The starting design is an 88-residue minibinder directed at an archaeal YkgJ family cysteine cluster protein.

Target sequence: MICSRCGLCCINLDIFIINPRSIRPDGTLDPGDPEAMIRKPAGERCTHLAFTGEVALCAIHDLPCYRGTPCDRFETIGPADGPCTLRGYLQSQGV

Starting design: LKFEVNGLTVEIDKNNPSKIKVNDKILDFDKVINNIKYRHGKKLLEEAVKDEDSELLFIDIEGNIITMLFKTPSGKYIAVAQEFVVVQ

Modelled complex:
């Protein structure tokens, strides 16, 4: 799946995300932190969401801690070279 | 609650959401090795199934991780990613 950089899931999903305080200097996640993952309520902007002009991006997307997160798993939905399936679901519901 | 999505039949007891049935298999969320990144999905599943009218829009199972997207009757989207063990 190719992220369309729209920011819809980063705002609209109720999902667990990486706690910024648990990111080690090398970009890995501290597994000993009981709050290593924090809840992002639906409708609330993800703390990792940034915009460069009109393009949304995840500030931690290229860090090792991002691999294997819920967001990373949802990025694997659909064909690897296809459009973002998650955006399709959100837009079809009038988001 | 019972859902049919992507050719899978999913049965969830809203009073015991730490185990769900997918076709003929039972997935247990409490008996996992406990990957910190996939430990918390069951809390979101509890929230998603509190209302029996919630919709399951998407399900995927890869390895020992299940991912599900729910829409509640209030219009909220809940994204569950949860580690499981097959109990059968």
């Amino acid at each position: 799946m190719i992220c369309s950089r729209c920011g819809l899931c980063c705002i609209n999903l109720d999902i667990f995300i990486i706690n910024p305080r648990s990111i080690r200097p090398d970009g890995t996640l501290d597994p000993g932190d009981p709050e290593a993952m924090i809840r992002k309520p639906a409708g609330e902007r993800c703390t990792h969401l940034a915009f460069t002009g009109e393009v949304a991006l995840c500030a931690i997307h290229d860090l090792p801690c991002y691999r294997g997160t819920p967001c990373d798993r949802f990025e694997t939905i659909g064909p690897a070279d296809g459009p973002c399936t998650l955006r399709g679901y959100l837009q079809s519901q009038g988001v | 609650l019972k859902f049919e999505v992507n050719g899978l039949t999913v049965e969830i007891d809203k009073n015991n959401p730490s185990k769900i049935k997918v076709n003929d298999k039972i997935l247990d969320f409490d008996k996992v090795i406990n990957n910190i990144k996939y430990r918390h999905g069951k809390k979101l599943l509890e929230e998603a199934v509190k209302d029996e009218d919630s919709e399951l829009l998407f399900i995927d199972i890869e390895g020992n991780i299940i991912t599900m997207l729910f829409k509640t009757p209030s219009g909220k989207y809940i994204a569950v990613a949860q580690e499981f063990v097959v109990v059968q």

The binder lays three strands against the target. Its Y77 and A79 form backbone hydrogen bonds with target D14, while neighbouring side chains cover target R73, F74, Y89 and Q93. A binder loop at positions 36 to 38 meets the target around G68, and the following helix rests on target F16. All structures and changes in binding described here are computed, not measured.

## Trial 1

The binder takes K to E at position 37, I to T at 65, L to W at 69 and I to R at 78. Against the target, this form is predicted to perform on a par with the running best, so the starting design stays. E37 gives up hydrogen bonds to the backbone of target C65 and R67, while W69 reaches a hydrophobic patch including target L13, F74 and L86. R78 pairs with target D14 but approaches the like-charged R39. Gains and losses may cancel.

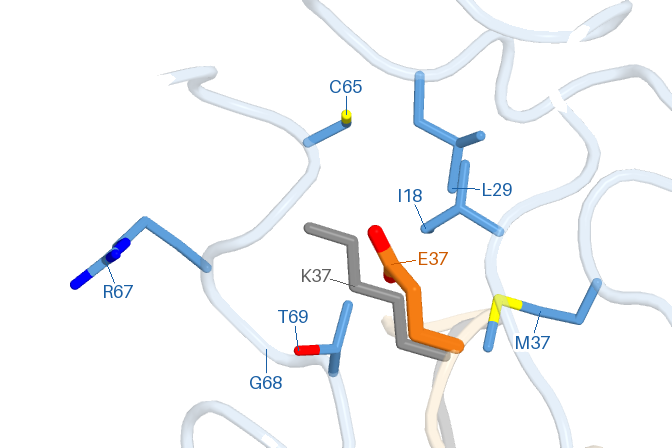
K to E at position 37 near target C65 and R67, with the old side chain gray, the new one orange and target residues blue. Only one of the repeated predictions is pictured each time, with dashes for its possible hydrogen bonds; the text goes by what most predictions agree on, which may be fewer bonds.

## Trial 2

With K to R at position 37 and I to M at 78, the modelled variant seems no different as a binder and is set aside. R37 repeats lysine's hydrogen bonds to the target backbone, as another long, positive side chain can, and M78 still lies against target D14.

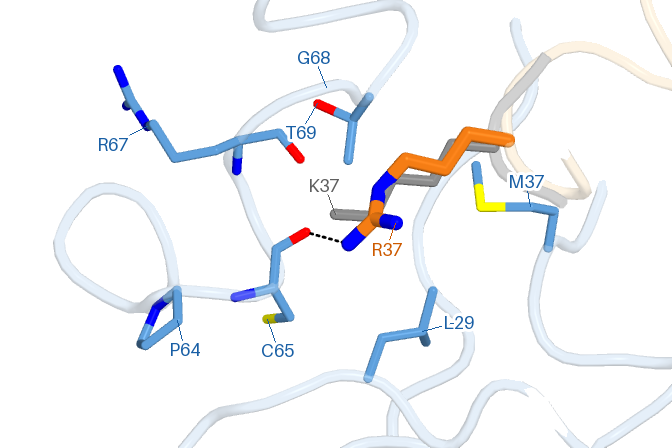
K to R at position 37, beside target L29, C65 and R67.

## Trial 3

Engineered into the running best, Y to N at position 38 and Y to F at 77 tighten predicted binding, and both are carried forward. The smaller N38 keeps the hydrogen bond to the backbone of target G68 and adds one to target R73. F77 retains tyrosine's contacts, including target L90, without a hydroxyl to accommodate. Either mutation could be responsible.

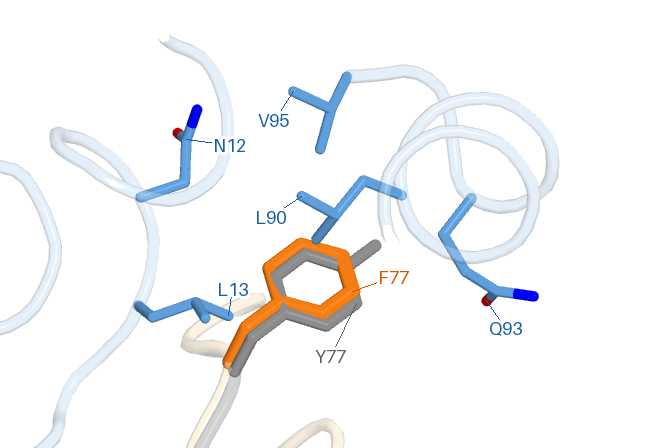
Y to F at position 77, beside target L13, L90 and Q93.

## Trial 4

This variant carries I to L at position 36, H to P at 40, A to G at 79 and A to T at 81. Its affinity is estimated to be lower than that of the running best. G79 keeps its backbone bond but has no methyl group to rest on target L13, I15 and F74, and binder N38 loses target R73. Proline may also disturb the binder's helix.

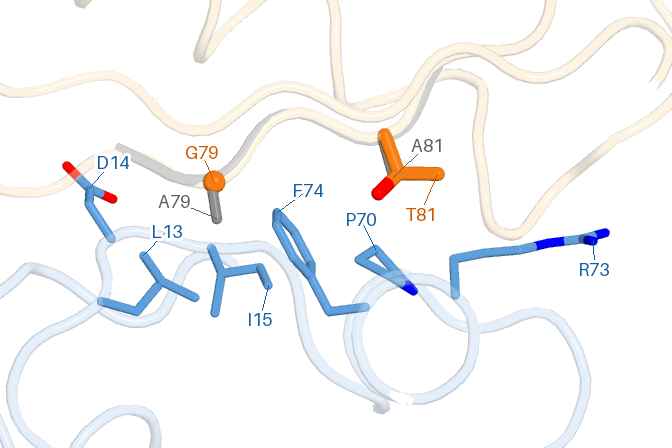
A to G at position 79 and A to T at 81, near target I15, P70 and F74.

## Trial 5

The mutations are K to Q at position 37, F to H at 58, L to R at 69 and K to Q at 71. This form is predicted to perform far worse than the running best. No reliable bound arrangement emerges, so contacts cannot explain the result. One possibility is that polar residues at 58 and 69 suit the hydrophobic surface around target Y89 poorly.

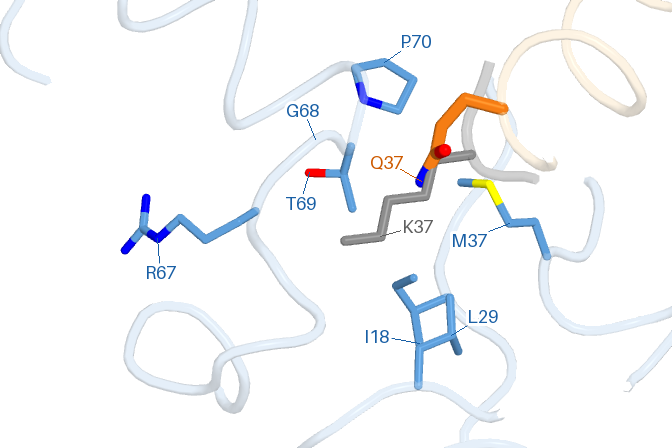
K to Q at position 37, with target L29, M37 and G68.

## Trial 6

Here the binder receives K to F at position 37, L to W at 69, K to S at 71 and A to V at 79. Modelled with the target, it seems a much weaker binder. The hydrogen bonds made by binder residues 37 and 38 disappear, and S71 only grazes target Q93. Trial 1 tolerated both W69 and the loss of the bonds at 37, so the broader loop disruption, the short serine or the bulkier V79 are likelier causes.

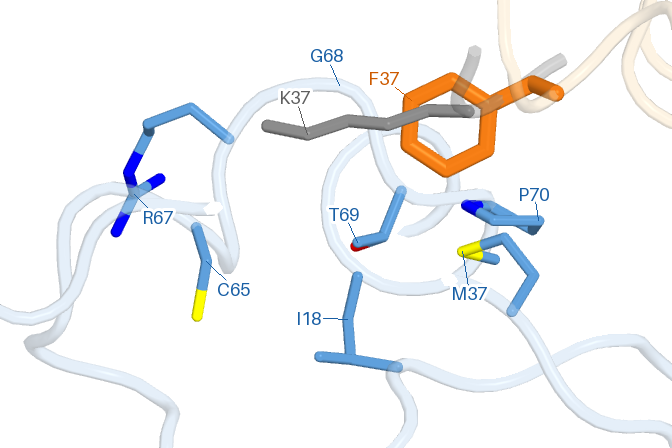
K to F at position 37, beside target M37, G68 and P70.

## Trial 7

Together, I to Y at position 36, L to P at 44, V to K at 49 and F to E at 58 loosen predicted binding. Where leucine spanned target D14, I15, F16 and R39, P44 touches only F16 and probably strains the helix. E58 loses target I77 and brings charge to a nonpolar surface. Y36 keeps isoleucine's contacts, and K49 makes no lasting ones.

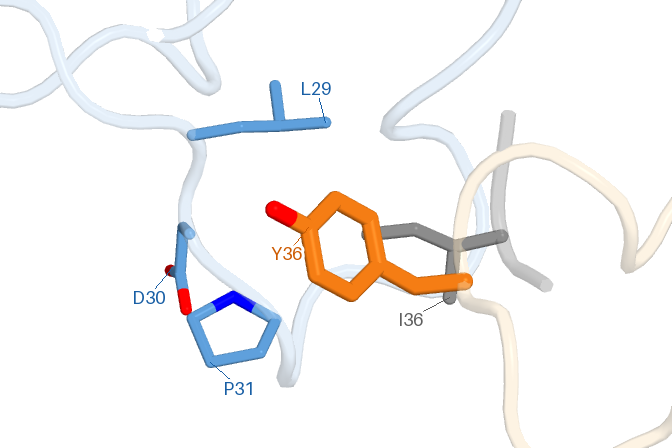
I to Y at position 36, beside target L29 and P31.

## Trial 8

This variant combines F to M at position 58, I to V at 65, K to L at 71 and I to Y at 78. Its estimated affinity is far higher than that of the running best, and all four mutations are carried forward. Flexible M58 reaches target L86 as well as I77 and Y89, and the backbone of binder L57 now hydrogen-bonds to target Y89. L71 stays against target Q93 without lysine's hydrogen bond, while V65 and Y78 keep their predecessors' partners. Closer hydrophobic packing is a plausible explanation, but no single mutation can be credited.

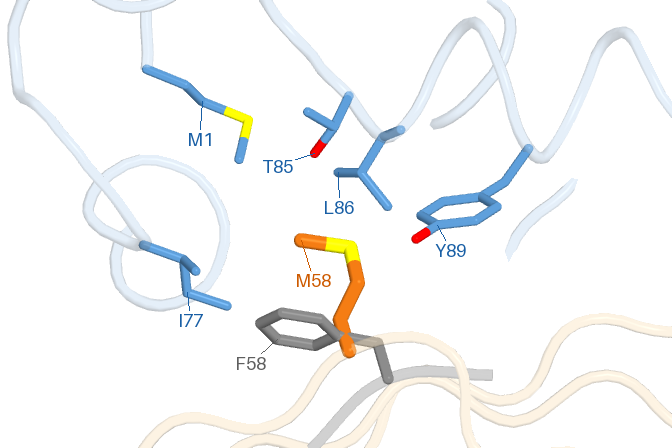
F to M at position 58, beside target I77, L86 and Y89.

## Trial 9

With L to A at position 57 and M to F at 58, the binder is predicted to perform far worse than the running best. A57 scarcely reaches target Y89 and loses the backbone hydrogen bond, while rigid F58 misses target L86. Both changes thin the packing on this target helix, which probably accounts for the drop.

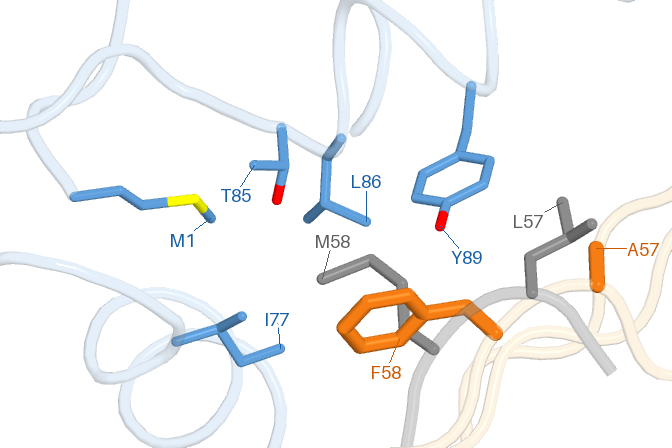
M to F at position 58 and L to A at 57, near target L86 and Y89.

## Trial 10

The mutations are L to I at position 44, L to H at 57, V to H at 65 and F to L at 77. In the model, this variant seems a much weaker binder. The histidines hydrogen-bond to target Y89 and R73, but I44 loses target D14 and R39, and L77 loses target L90 and Q93. The new polar bonds apparently cannot repay the lost packing.

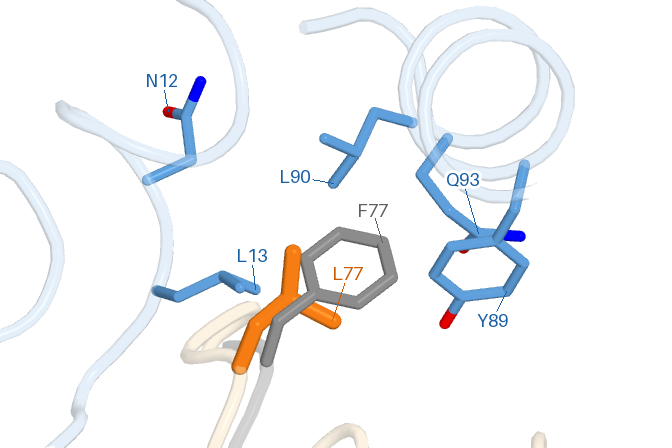
F to L at position 77, near target L13, Y89 and L90.

## Trial 11

Introducing I to L at position 36 and L to F at 44 weakens predicted binding. L36 keeps target P31 but leaves target L29. F44 touches the same residues as leucine, so the contacts reveal little about any cost of its larger ring.

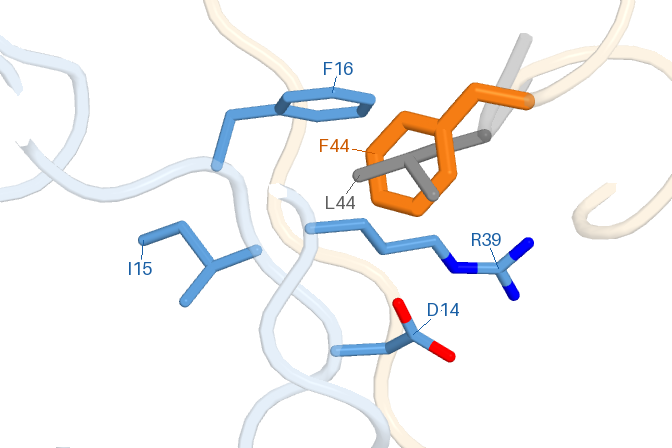
L to F at position 44, beside target D14, I15, F16 and R39.

## Trial 12

With I to L at position 36 and D to E at 60, estimated affinity is close to that of the running best, which is retained. L36 again leaves target L29. The longer E60 gains a hydrogen bond to the backbone of target G78, while binder L57 loses its bond to target Y89. Unless E60 is compensating, L36 looks harmless, which points to F44 as the liability in trial 11.

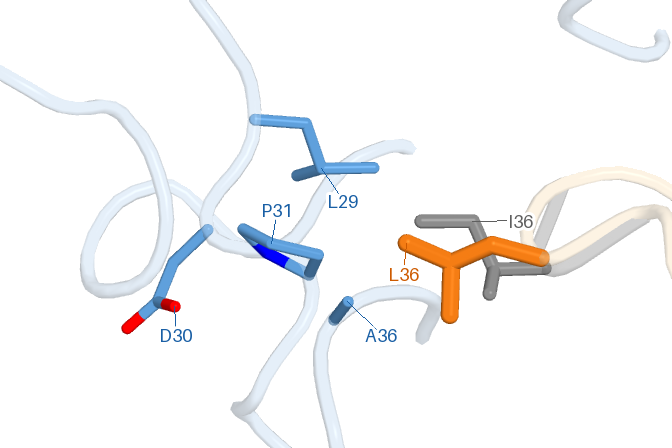
I to L at position 36, near target L29 and P31.

## Trial 13

The form carrying M to W at position 58 and A to Q at 81 is predicted to perform far worse against the target. Bulky W58 leaves target L86 and Y89 for R73 and F74. Q81 hydrogen-bonds to the backbone of target G68, while binder N38 loses that bond and binder K37 loses target G68 and T69. Both larger residues seem to upset the existing fit.

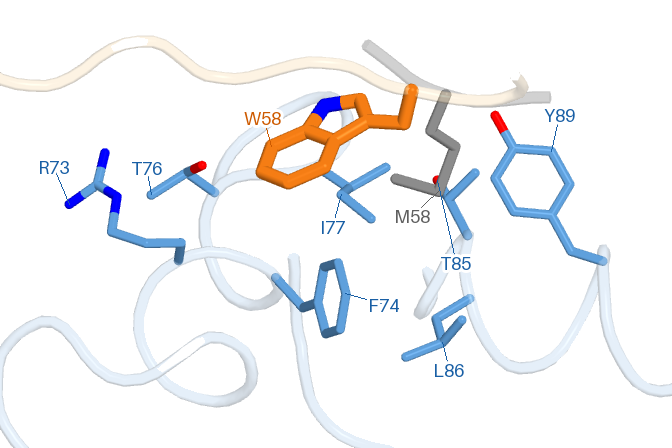
M to W at position 58, among target R73, F74, I77 and Y89.

## Trial 14

Given L to S at position 57 and L to V at 69, the modelled variant seems a much weaker binder. Its placement on the target is too uncertain to read contacts from. The original leucines cover target Y89, F74 and L86, so shortening both may remove important hydrophobic support.

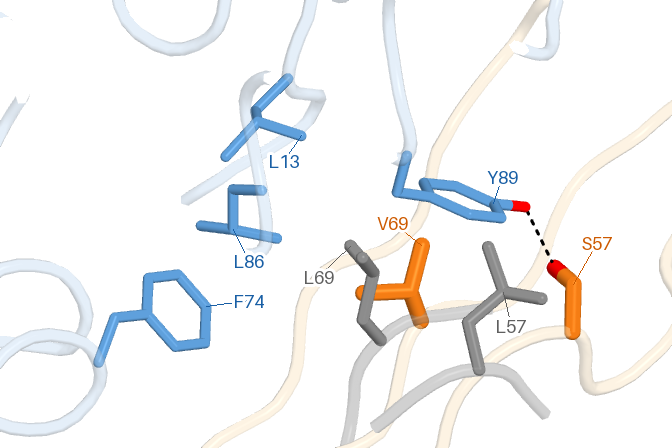
L to V at position 69 and L to S at 57, with target F74, L86 and Y89.

## Trial 15

In combination, L to Q at position 44, K to Y at 76, F to Y at 77 and V to M at 80 loosen predicted binding. Q44 hydrogen-bonds to target D14 but stops packing against target I15 and R39. Y77 trades packing on target Y89 for a bond to its backbone, and Y76 and M80 only brush the target. Again, polar bonds appear a poor exchange for nonpolar contact.

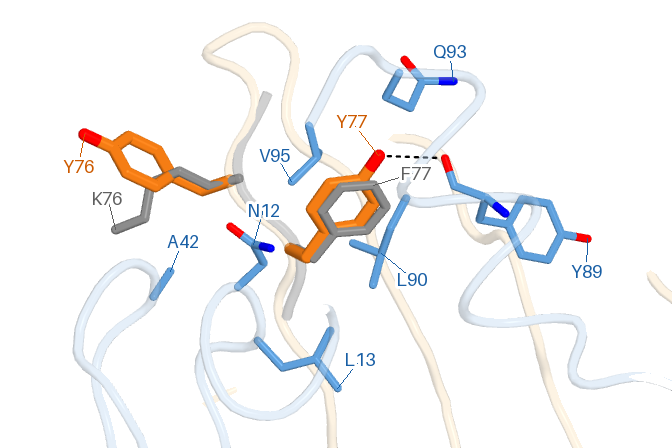
F to Y at position 77 and K to Y at 76, near target A42, Y89 and L90.

## Trial 16

For L to M at position 44 with V to H at 65, affinity is estimated to be lower than that of the running best. M44 misses target I15. H65 hydrogen-bonds to target R73, but binder M58 and L69 lose target L86 and F74 respectively, suggesting that the sheet sits less snugly.

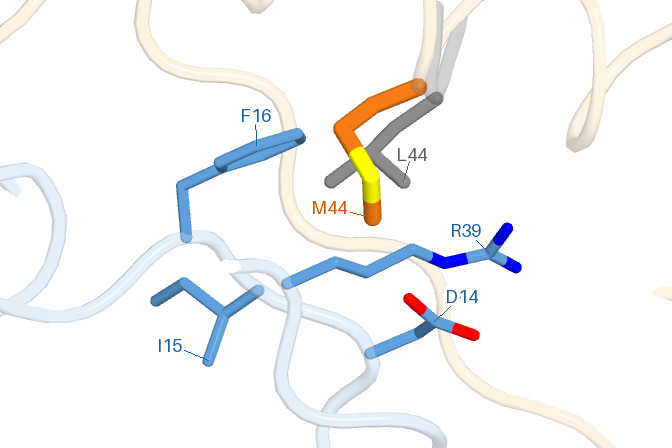
L to M at position 44, near target D14, I15 and F16.

## Trial 17

The binder takes N to S at position 38, M to I at 58, L to V at 69 and L to Q at 71. It is predicted to perform far worse than the running best. S38 bonds to target R73 in place of G68, I58 no longer reaches target I77, and Q71 swaps packing on target Q93 for a hydrogen bond. V69 keeps leucine's partners, though perhaps less tightly. The cost may be shared.

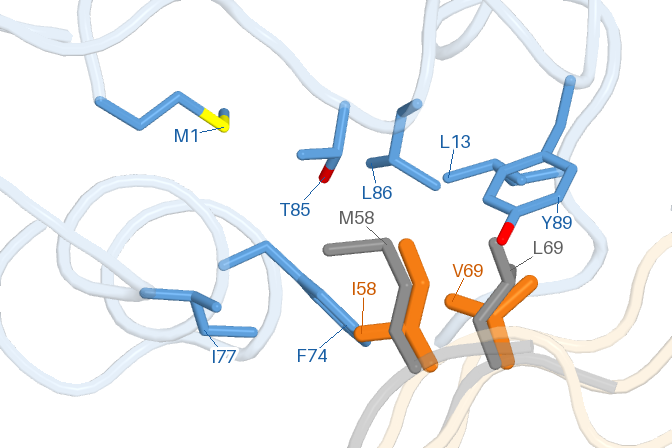
M to I at position 58 and L to V at 69, near target F74, I77 and L86.

## Trial 18

With V to I at position 65 and L to K at 71, the modelled variant seems a weaker binder. I65 still touches target R73 and K71 regains its hydrogen bond to target Q93, but binder L57 loses target Y89. Because this reverses two mutations from trial 8, at least one of them probably contributed to that gain.

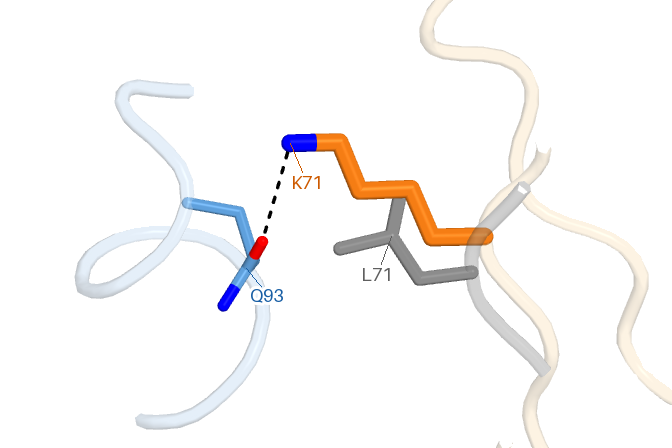
L to K at position 71, beside target Q93.

## The final design

The best design is that of trial 8, which also carries the mutations of trial 3. It is predicted to bind far better than the starting design, with a confidently modelled interface.

Final sequence: LKFEVNGLTVEIDKNNPSKIKVNDKILDFDKVINNIKNRHGKKLLEEAVKDEDSELLMIDIEGNVITMLFLTPSGKFYAVAQEFVVVQ

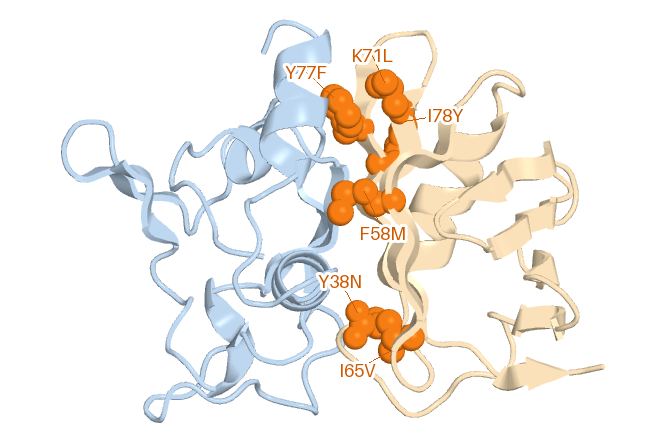
The final complex, with the target pale blue, the binder pale orange and side chains that differ from the start as orange spheres.

## What the target wants

The predictions favor a binder strand paired with target D14 through the backbone at positions 77 and 79, with F77 against target L90 and a small A79 against target L13, I15 and F74. They also favor aliphatic side chains over the target's helical face: L57 and flexible M58 at target Y89, L69 at F74 and L86, V65 at R73 and L71 at Q93. In the binder's helix, leucine at 44 fares best against target I15 and F16. In its loop, K37 and N38 supply hydrogen bonds to the target backbone, and arginine can apparently stand in at 37.

The predictions discourage shortening L57, placing bulky residues at 58 or 81, putting proline in the helix, and trading hydrophobic packing for an extra hydrogen bond. Since every trial changes several residues, these preferences are inferences from combinations.